Q: The target is a reverse transcriptase Ty1/copia-type domain-containing protein from fabids.

Target sequence: MTDLGLMSFFLGMEVKQDHGGVFICQKMYAREILKKLRMEDSKSTITPMNQKEQFSKDDGADKVEEHQFRSLIGCLMYLTTTRPDIMFVVSMLSRFMHCASEVHLQAAKQIVRYVKGTVDYGVKYTHS

Starting minibinder: QIPELFANFTPGHVARISKKKNKKYYEKLKAGLSSKEKKYIKKLIKILDKFSSDDDLIVFFQKQ

Structure prediction before any mutation:
């Protein structure tokens, strides 16, 4: 019962169906993000965000190139389809796409380091 | 996107979602996708609909 297999590389979704349910992950897509960022050898983290961290538009940090941050957040937003654990933080950082600072970029990179340690995680749908 | 359905979703978390709401979520993902991607999402919706006769699905966030 694996008739979908690894068929959808377009969204990076990898679907495995068996008698127990349907598992969906984006393992290869997550690895592509790591490769694009040259973060394949970066240290993993165990949390997607520091506790109680707050972000602001004018935080005094240097601004980053808009296309760089927007591209990264765009990739992470597609990853939330199988990674609900990062959805809140990605959504929060998406507010700064037009005005990103180095602080926002480093926060986005922490999400990537968390994903690196959990590339094989995903959502499993099952019947009751 | 659909944060209410998956708010505070951590490893080992379990949620119940109706098939109708889950289908609506995937239908929204089709916006902005290519024809091939839309066709794939359509197949995924069919699989999720047909593997169980229940009106609800149980969703886990877990390691493969």
């Amino acid at each position: 019962m694996t008739d979908l297999g690894l068929m959808s590389f377009f969204l990076g979704m990898e679907v495995k169906q068996d008698h127990g349910g349907v598992f969906i992950c984006q393992k290869m897509y997550a690895r592509e993000i790591l490769k694009k960022l040259r973060m394949e050898d970066s240290k993993s983290t165990i949390t997607p965000m520091n506790q109680k961290e707050q972000f602001s538009k004018d935080d005094g940090a240097d601004k980053v190139e808009e296309h760089q941050f927007r591209s990264l957040i765009g990739c992470l937003m597609y990853l939330t389809t199988t990674r609900p654990d990062i959805m809140f933080v990605v959504s929060m950082l998406s507010r700064f796409m037009h005005c990103a600072s180095e602080v926002h970029l480093q926060a986005a990179k922490q999400i990537v380091r968390y994903v690196k340690g959990t590339v094989d995680y995903g959502v499993k749908y099952t019947h009751s | 996107q659909i944060p209410e359905l998956f708010a505070n979703f951590t490893p080992g978390h379990v949620a119940r979602i109706s098939k109708k709401k889950n289908k609506k979520y995937y239908e929204k993902l089709k916006a902005g996708l290519s024809s091939k991607e839309k066709k794939y999402i359509k197949k995924l919706i069919k699989i999720l609909d047909k593997f169980s006769s229940d009106d609800d699905l149980i969703v886990f966030f877990q390691k493969q």

A: All structures here, and all judgments of whether binding rises, falls or holds, are computed rather than measured.

Q: Can the binder mutations Ile2→Phe, Phe9→Trp and Glu37→Lys be regarded as beneficial?

A: No, they are predicted to be highly detrimental, leaving no reliable binding pose. In the baseline, Ile2 grazes target Met87, Phe9 rests on Pro84, and Glu37 lies against Phe10 and Leu11. Added bulk or reversed charge could be responsible.

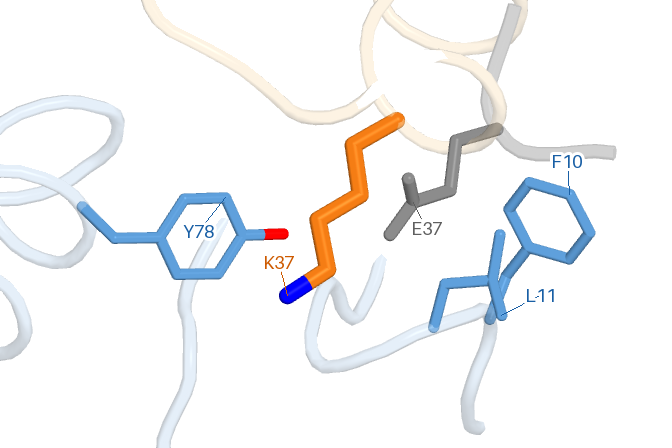
Glu37→Lys near Phe10, Leu11 and Tyr78, with the old side chain gray, the new one orange and target residues blue. Here and below, any dashes link polar atoms that lie close in one sampled model; a bond that most other predictions lack is treated as absent in the text.

Q: Would Phe6→Met, Phe9→Ile, Lys36→Arg and Gln62→Leu be a step backward?

A: Yes, predicted binding worsens sharply, and the binder's placement becomes uncertain. Both phenylalanines cover target Pro84, so losing their rings may matter. Lys36 only brushes target Phe10, while Gln62 pairs backbones with Gly122 and touches Lys124.

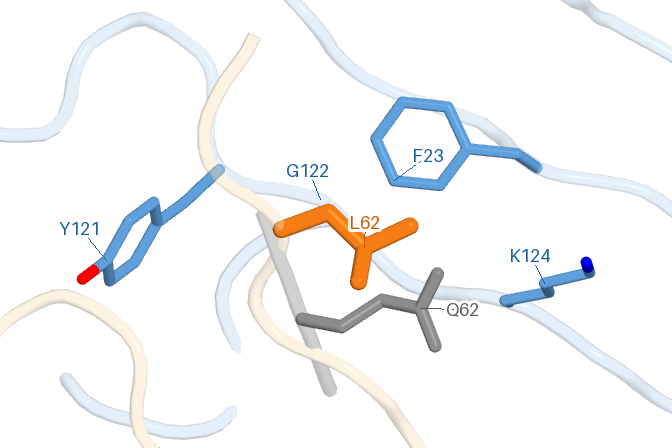
Gln62→Leu beside target Phe23, Gly122 and Lys124.

Q: Does the binder bind better with Phe61→Leu?

A: No, the prediction is far worse, with no trustworthy complex. Phe61 sits on the binder's second strand, against target Arg83, Pro84, Asp85, Tyr121 and Gly122. Leucine is also hydrophobic, so the sensitivity may concern shape.

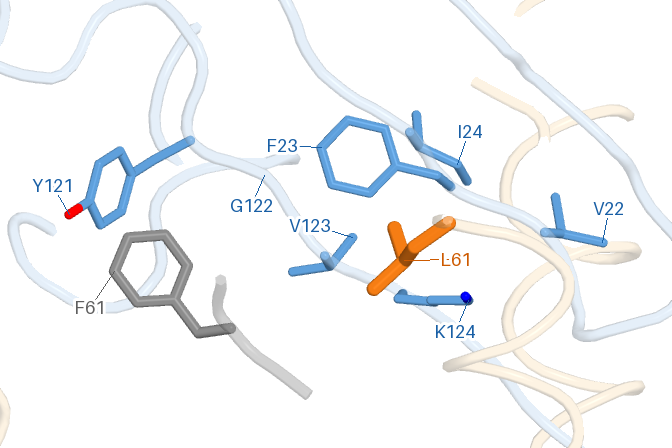
Phe61→Leu laid onto the baseline pose, near target Tyr121, Gly122 and Val123.

Q: Do Phe9→Trp, Ile58→Phe and Gln62→Asn reduce affinity?

A: Yes, predicted affinity drops steeply and no clear pose emerges. The mutations enlarge the loop residue on target Pro84 and alter strand residues whose backbones bond to target Thr126 and Gly122. Their effects cannot be separated.

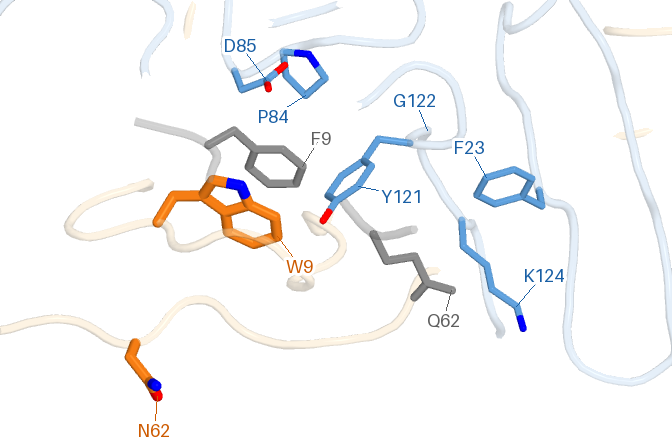
Gln62→Asn and Phe9→Trp laid onto the baseline pose, near target Pro84, Gly122 and Lys124.

Q: Are Leu33→Phe, Leu44→Ile, Ile58→Val and Lys63→Arg beneficial?

A: No, they are computed to be very detrimental, and the docking is unresolved. The original residues touch target Leu11, Val15 and Ile24, Ser128, and Asp120 and Tyr121, respectively. The changes are chemically modest, and these contacts don't explain the loss.

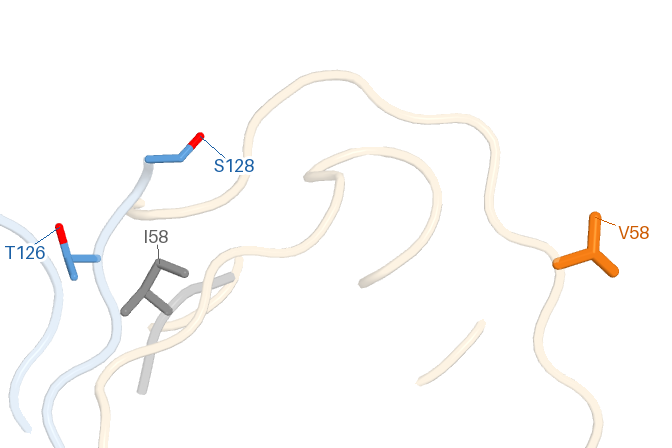
Ile58→Val laid onto the baseline pose, beside target Thr126 and Ser128.

Q: Would Phe61→Tyr be a step backward?

A: Yes, modelled binding worsens greatly, without a dependable pose. The ring remains, but its added hydroxyl may fit poorly around target Pro84 and Tyr121.

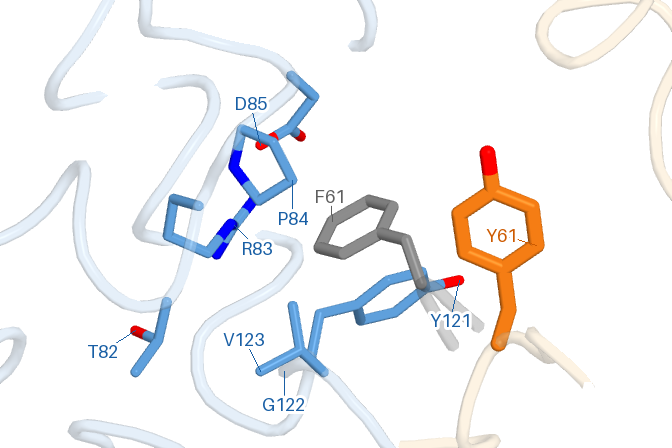
Phe61→Tyr laid onto the baseline pose, among target Arg83, Pro84, Asp85 and Tyr121.

Q: Is binding better with Phe9→Lys, Leu33→Met and Val59→Pro?

A: No, it is expected to be much worse, with no settled arrangement. Phe9 and Leu33 contact target Pro84 and Leu11, and Val59 contacts Val123 and Tyr125. Proline in mid-strand could disrupt pairing with the target, though it isn't tested alone.

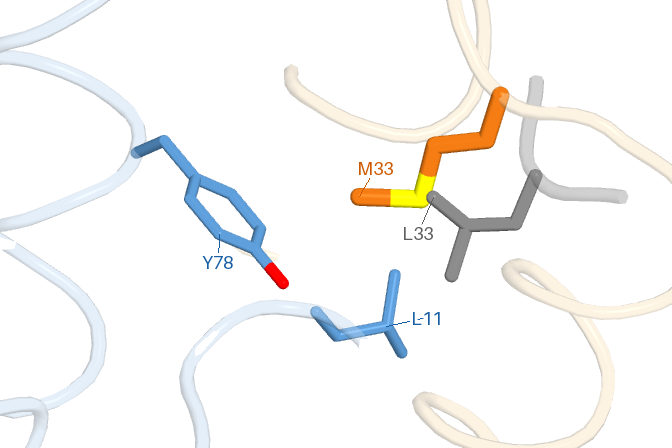
Leu33→Met near target Leu11 and Tyr78.

Q: Do Asn22→Ser, Lys36→Ala and Lys63→Arg reduce affinity?

A: Yes, they reduce predicted affinity. Ser22 loses asparagine's hydrogen bond and packing with target Tyr125, and Ala36 skims Leu11 instead of Phe10. Arg63 adds a salt bridge to target Asp120, but the gains apparently don't offset the losses, which include binder Leu33 and Ile41 leaving target Leu11 and Met13.

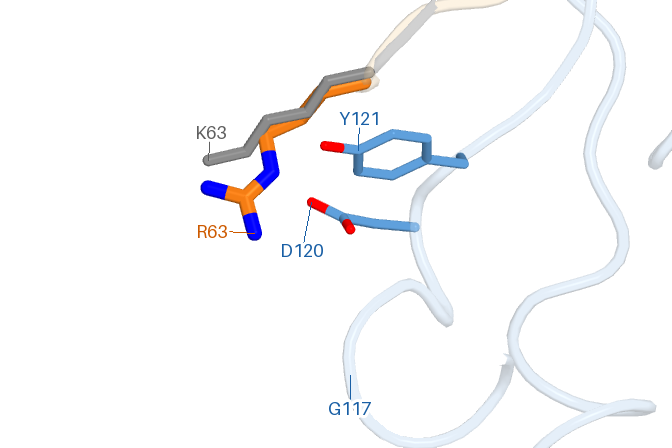
Lys63→Arg beside target Asp120 and Tyr121.

Q: Can Phe51→His, Leu57→Asp, Ile58→Leu and Phe61→Gln be called beneficial?

A: No, they are predicted to be severely detrimental, and the binder cannot be placed reliably. Phe51 and Leu57 both lean on target Tyr125, Ile58 on Ser128, and Phe61 on Pro84. Making so much of this hydrophobic face polar is plausibly costly.

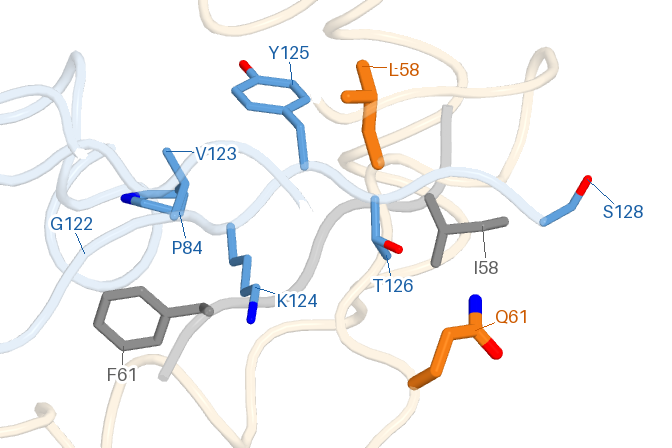
Phe61→Gln and Ile58→Leu laid onto the baseline pose, near target Pro84, Tyr125 and Thr126.

Q: Would Leu44→Val be a step backward?

A: No, it is a predicted step forward, and the first variant to replace the baseline. Leucine, on the third helix, presses against target Val15 and Ile24, whereas valine hardly reaches them. Binder Asp54 gains packing on target Ser128. The smaller residue may let the binder seat more comfortably.

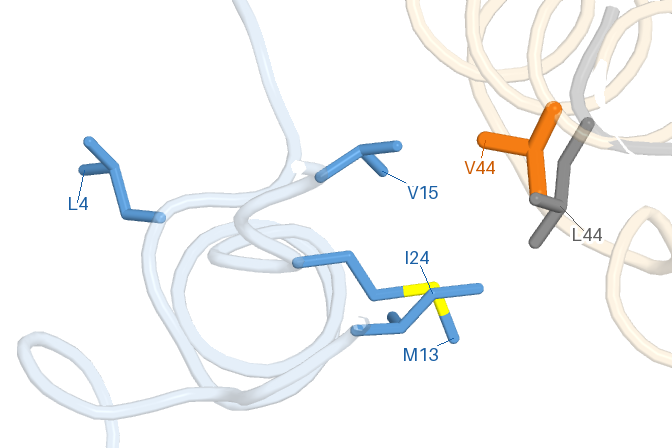
Leu44→Val facing target Val15 and Ile24.

Q: Does it bind better with Ala7→Lys, Tyr40→Lys, Phe51→Ile and Gln62→Val?

A: Yes, better by prediction, so all join the baseline. Where Ala7 grazed target Pro84, lysine reaches Phe88. Lys40 gives up tyrosine's hydrogen bond to the target's Met13 backbone. Ile51 keeps phenylalanine's contacts except target Gly21. Val62, well suited to a strand, retains the Gly122 backbone bond and trades target Lys124 for Phe23.

Binder Pro3 and Phe6 also gain target Met87, while Asn22 leaves Tyr125. No single mutation can take the credit.

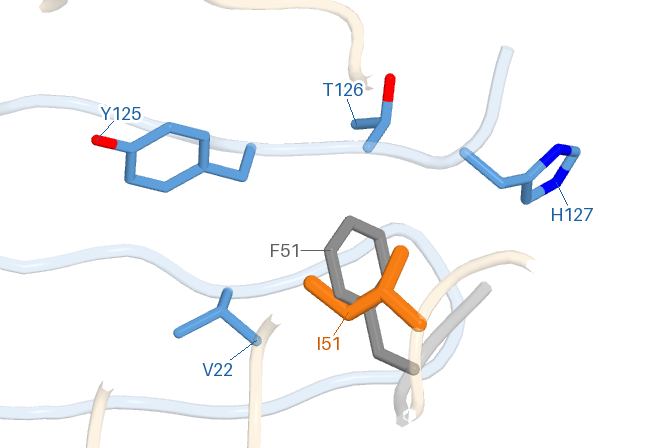
Phe51→Ile against target Val22, Tyr125, Thr126 and His127, with the old binder laid onto the new pose.

Q: Does Ile51→Arg reduce affinity?

A: Yes, computed affinity falls heavily and the pose becomes doubtful. Isoleucine lies against target Val22, Tyr125, Thr126 and His127. A long, charged side chain probably suits this partly hydrophobic patch poorly.

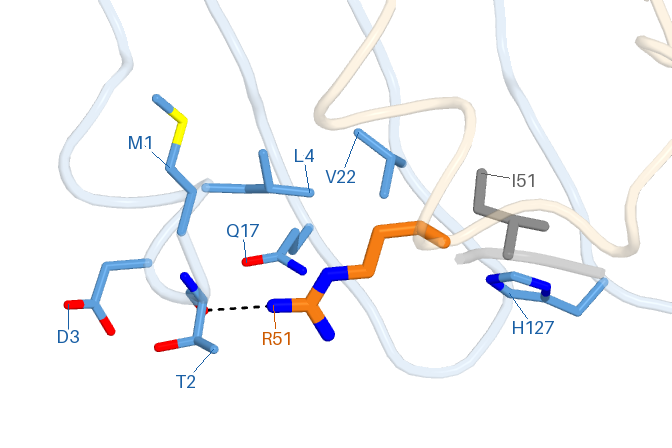
Ile51→Arg near target Gln17, Val22 and His127.

Q: Are Leu29→Tyr, Ser52→Asn, Phe61→Trp and Lys63→Met beneficial?

A: No, they are modelled as strongly detrimental, yielding no credible complex. Leu29 meets target Met77 and Tyr78, Ser52 meets His127, and Phe61 and Lys63 share Tyr121. Larger residues at 29, 52 or 61 might crowd the interface.

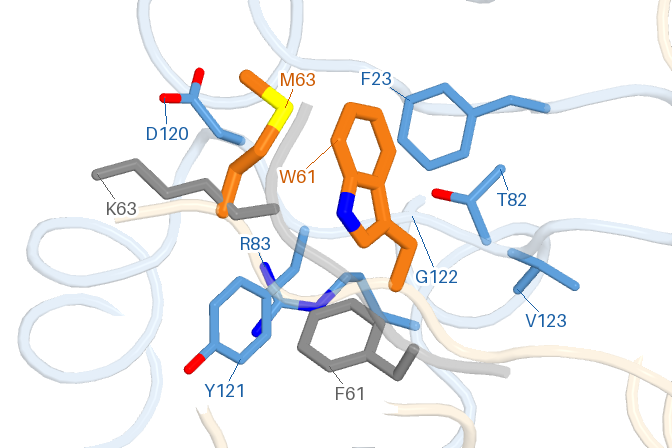
Phe61→Trp and Lys63→Met near target Arg83, Asp120 and Tyr121.

Q: Would Ser52→Tyr be a step backward?

A: Yes, predicted binding worsens a great deal. The loop serine nestles against target His127, which tyrosine scarcely touches. Binder Val59 gains target Val123, but Ile51 loses Tyr125 and Thr126, and Leu29 loses Tyr78. The bulky ring seems to shift the binder.

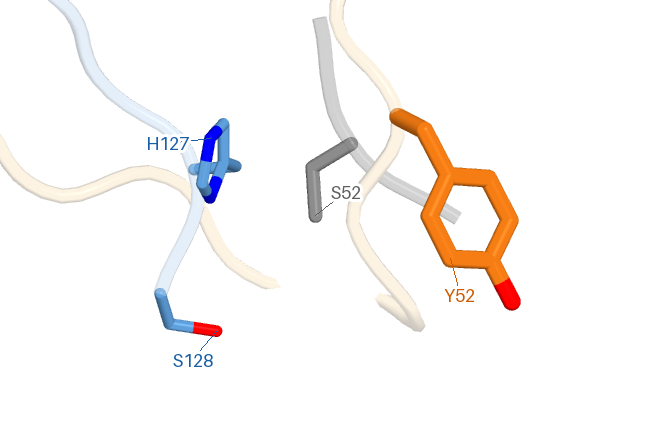
Ser52→Tyr beside target His127 and Ser128.

Q: Is binding better with Ile17→Met, Tyr26→Asp, Glu37→Lys and Phe61→Lys?

A: No, it is predicted to be far worse, with no convincing pose. Ile17 touches target Tyr125, and Tyr26 hydrogen-bonds to that residue and to the Thr81 backbone. Aspartate is probably too short to do both. The lysines put positive charge by target Phe10 and Pro84, so several causes are possible.

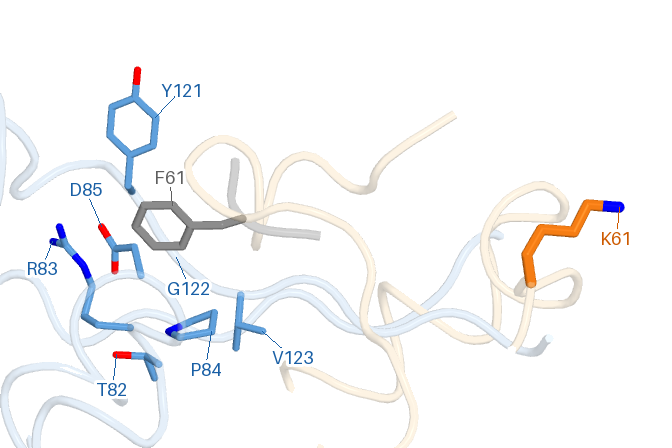
Phe61→Lys laid onto the baseline pose, among target Arg83, Pro84, Asp85 and Tyr121.

Q: Do Ile58→Asn, Phe61→Val and Lys63→Pro reduce affinity?

A: No, they raise predicted affinity and are carried forward. Asn58 keeps the backbone pairing with target Thr126, now also packs against it, and adds a hydrogen bond to the His127 backbone. Val61 holds target Pro84, Asp85 and Tyr121 but releases Arg83 and Gly122. Pro63 keeps Tyr121 and drops Asp120. Binder Asn22 regains target Tyr125, while Ile51 loses Thr126 and His127.

Position 61 therefore needn't be aromatic. Valine's preference for strands may help, or its companions may compensate.

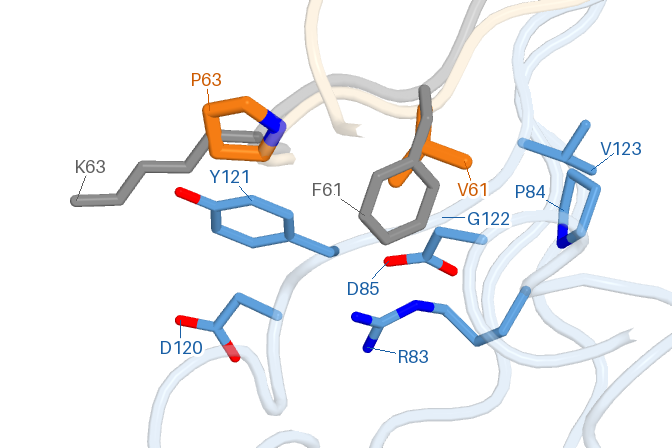
Phe61→Val and Lys63→Pro near target Pro84, Asp85 and Tyr121.

Q: Which design is best overall?

A: That last variant, which has a confidently modelled interface and is predicted to bind far better than the start: QIPELFKNFTPGHVARISKKKNKKYYEKLKAGLSSKEKKKIKKVIKILDKISSDDDLNVFVVPQ

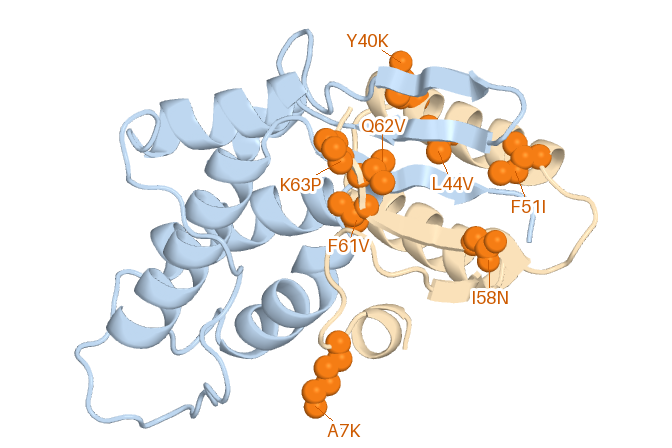
The final complex, with the target pale blue, the binder pale orange and side chains differing from the start as orange spheres.

Q: What does this target want from a binder?

A: The predictions favor a strand whose backbone at 58, 60, 62 and 64 pairs with target Thr126, Lys124, Gly122 and Asp120. Target Tyr125 is surrounded by hydrophobic binder residues 48, 51, 57 and 59, with hydrogen bonds from Asn22 and Tyr26. Binder Phe6 and Phe9 cover target Pro84, while Leu33 and Ile41 cover Leu11.

They also favor a compact valine at 44, a hydrophobic residue at 51 and a small one at 52. Lys7, Lys40, Ile51, Asn58, Val61, Val62 and Pro63 are supported only in combination. They disfavor arginine at 51, tyrosine at 52, and leucine or tyrosine at 61, where even conservative changes can cost much of the predicted binding.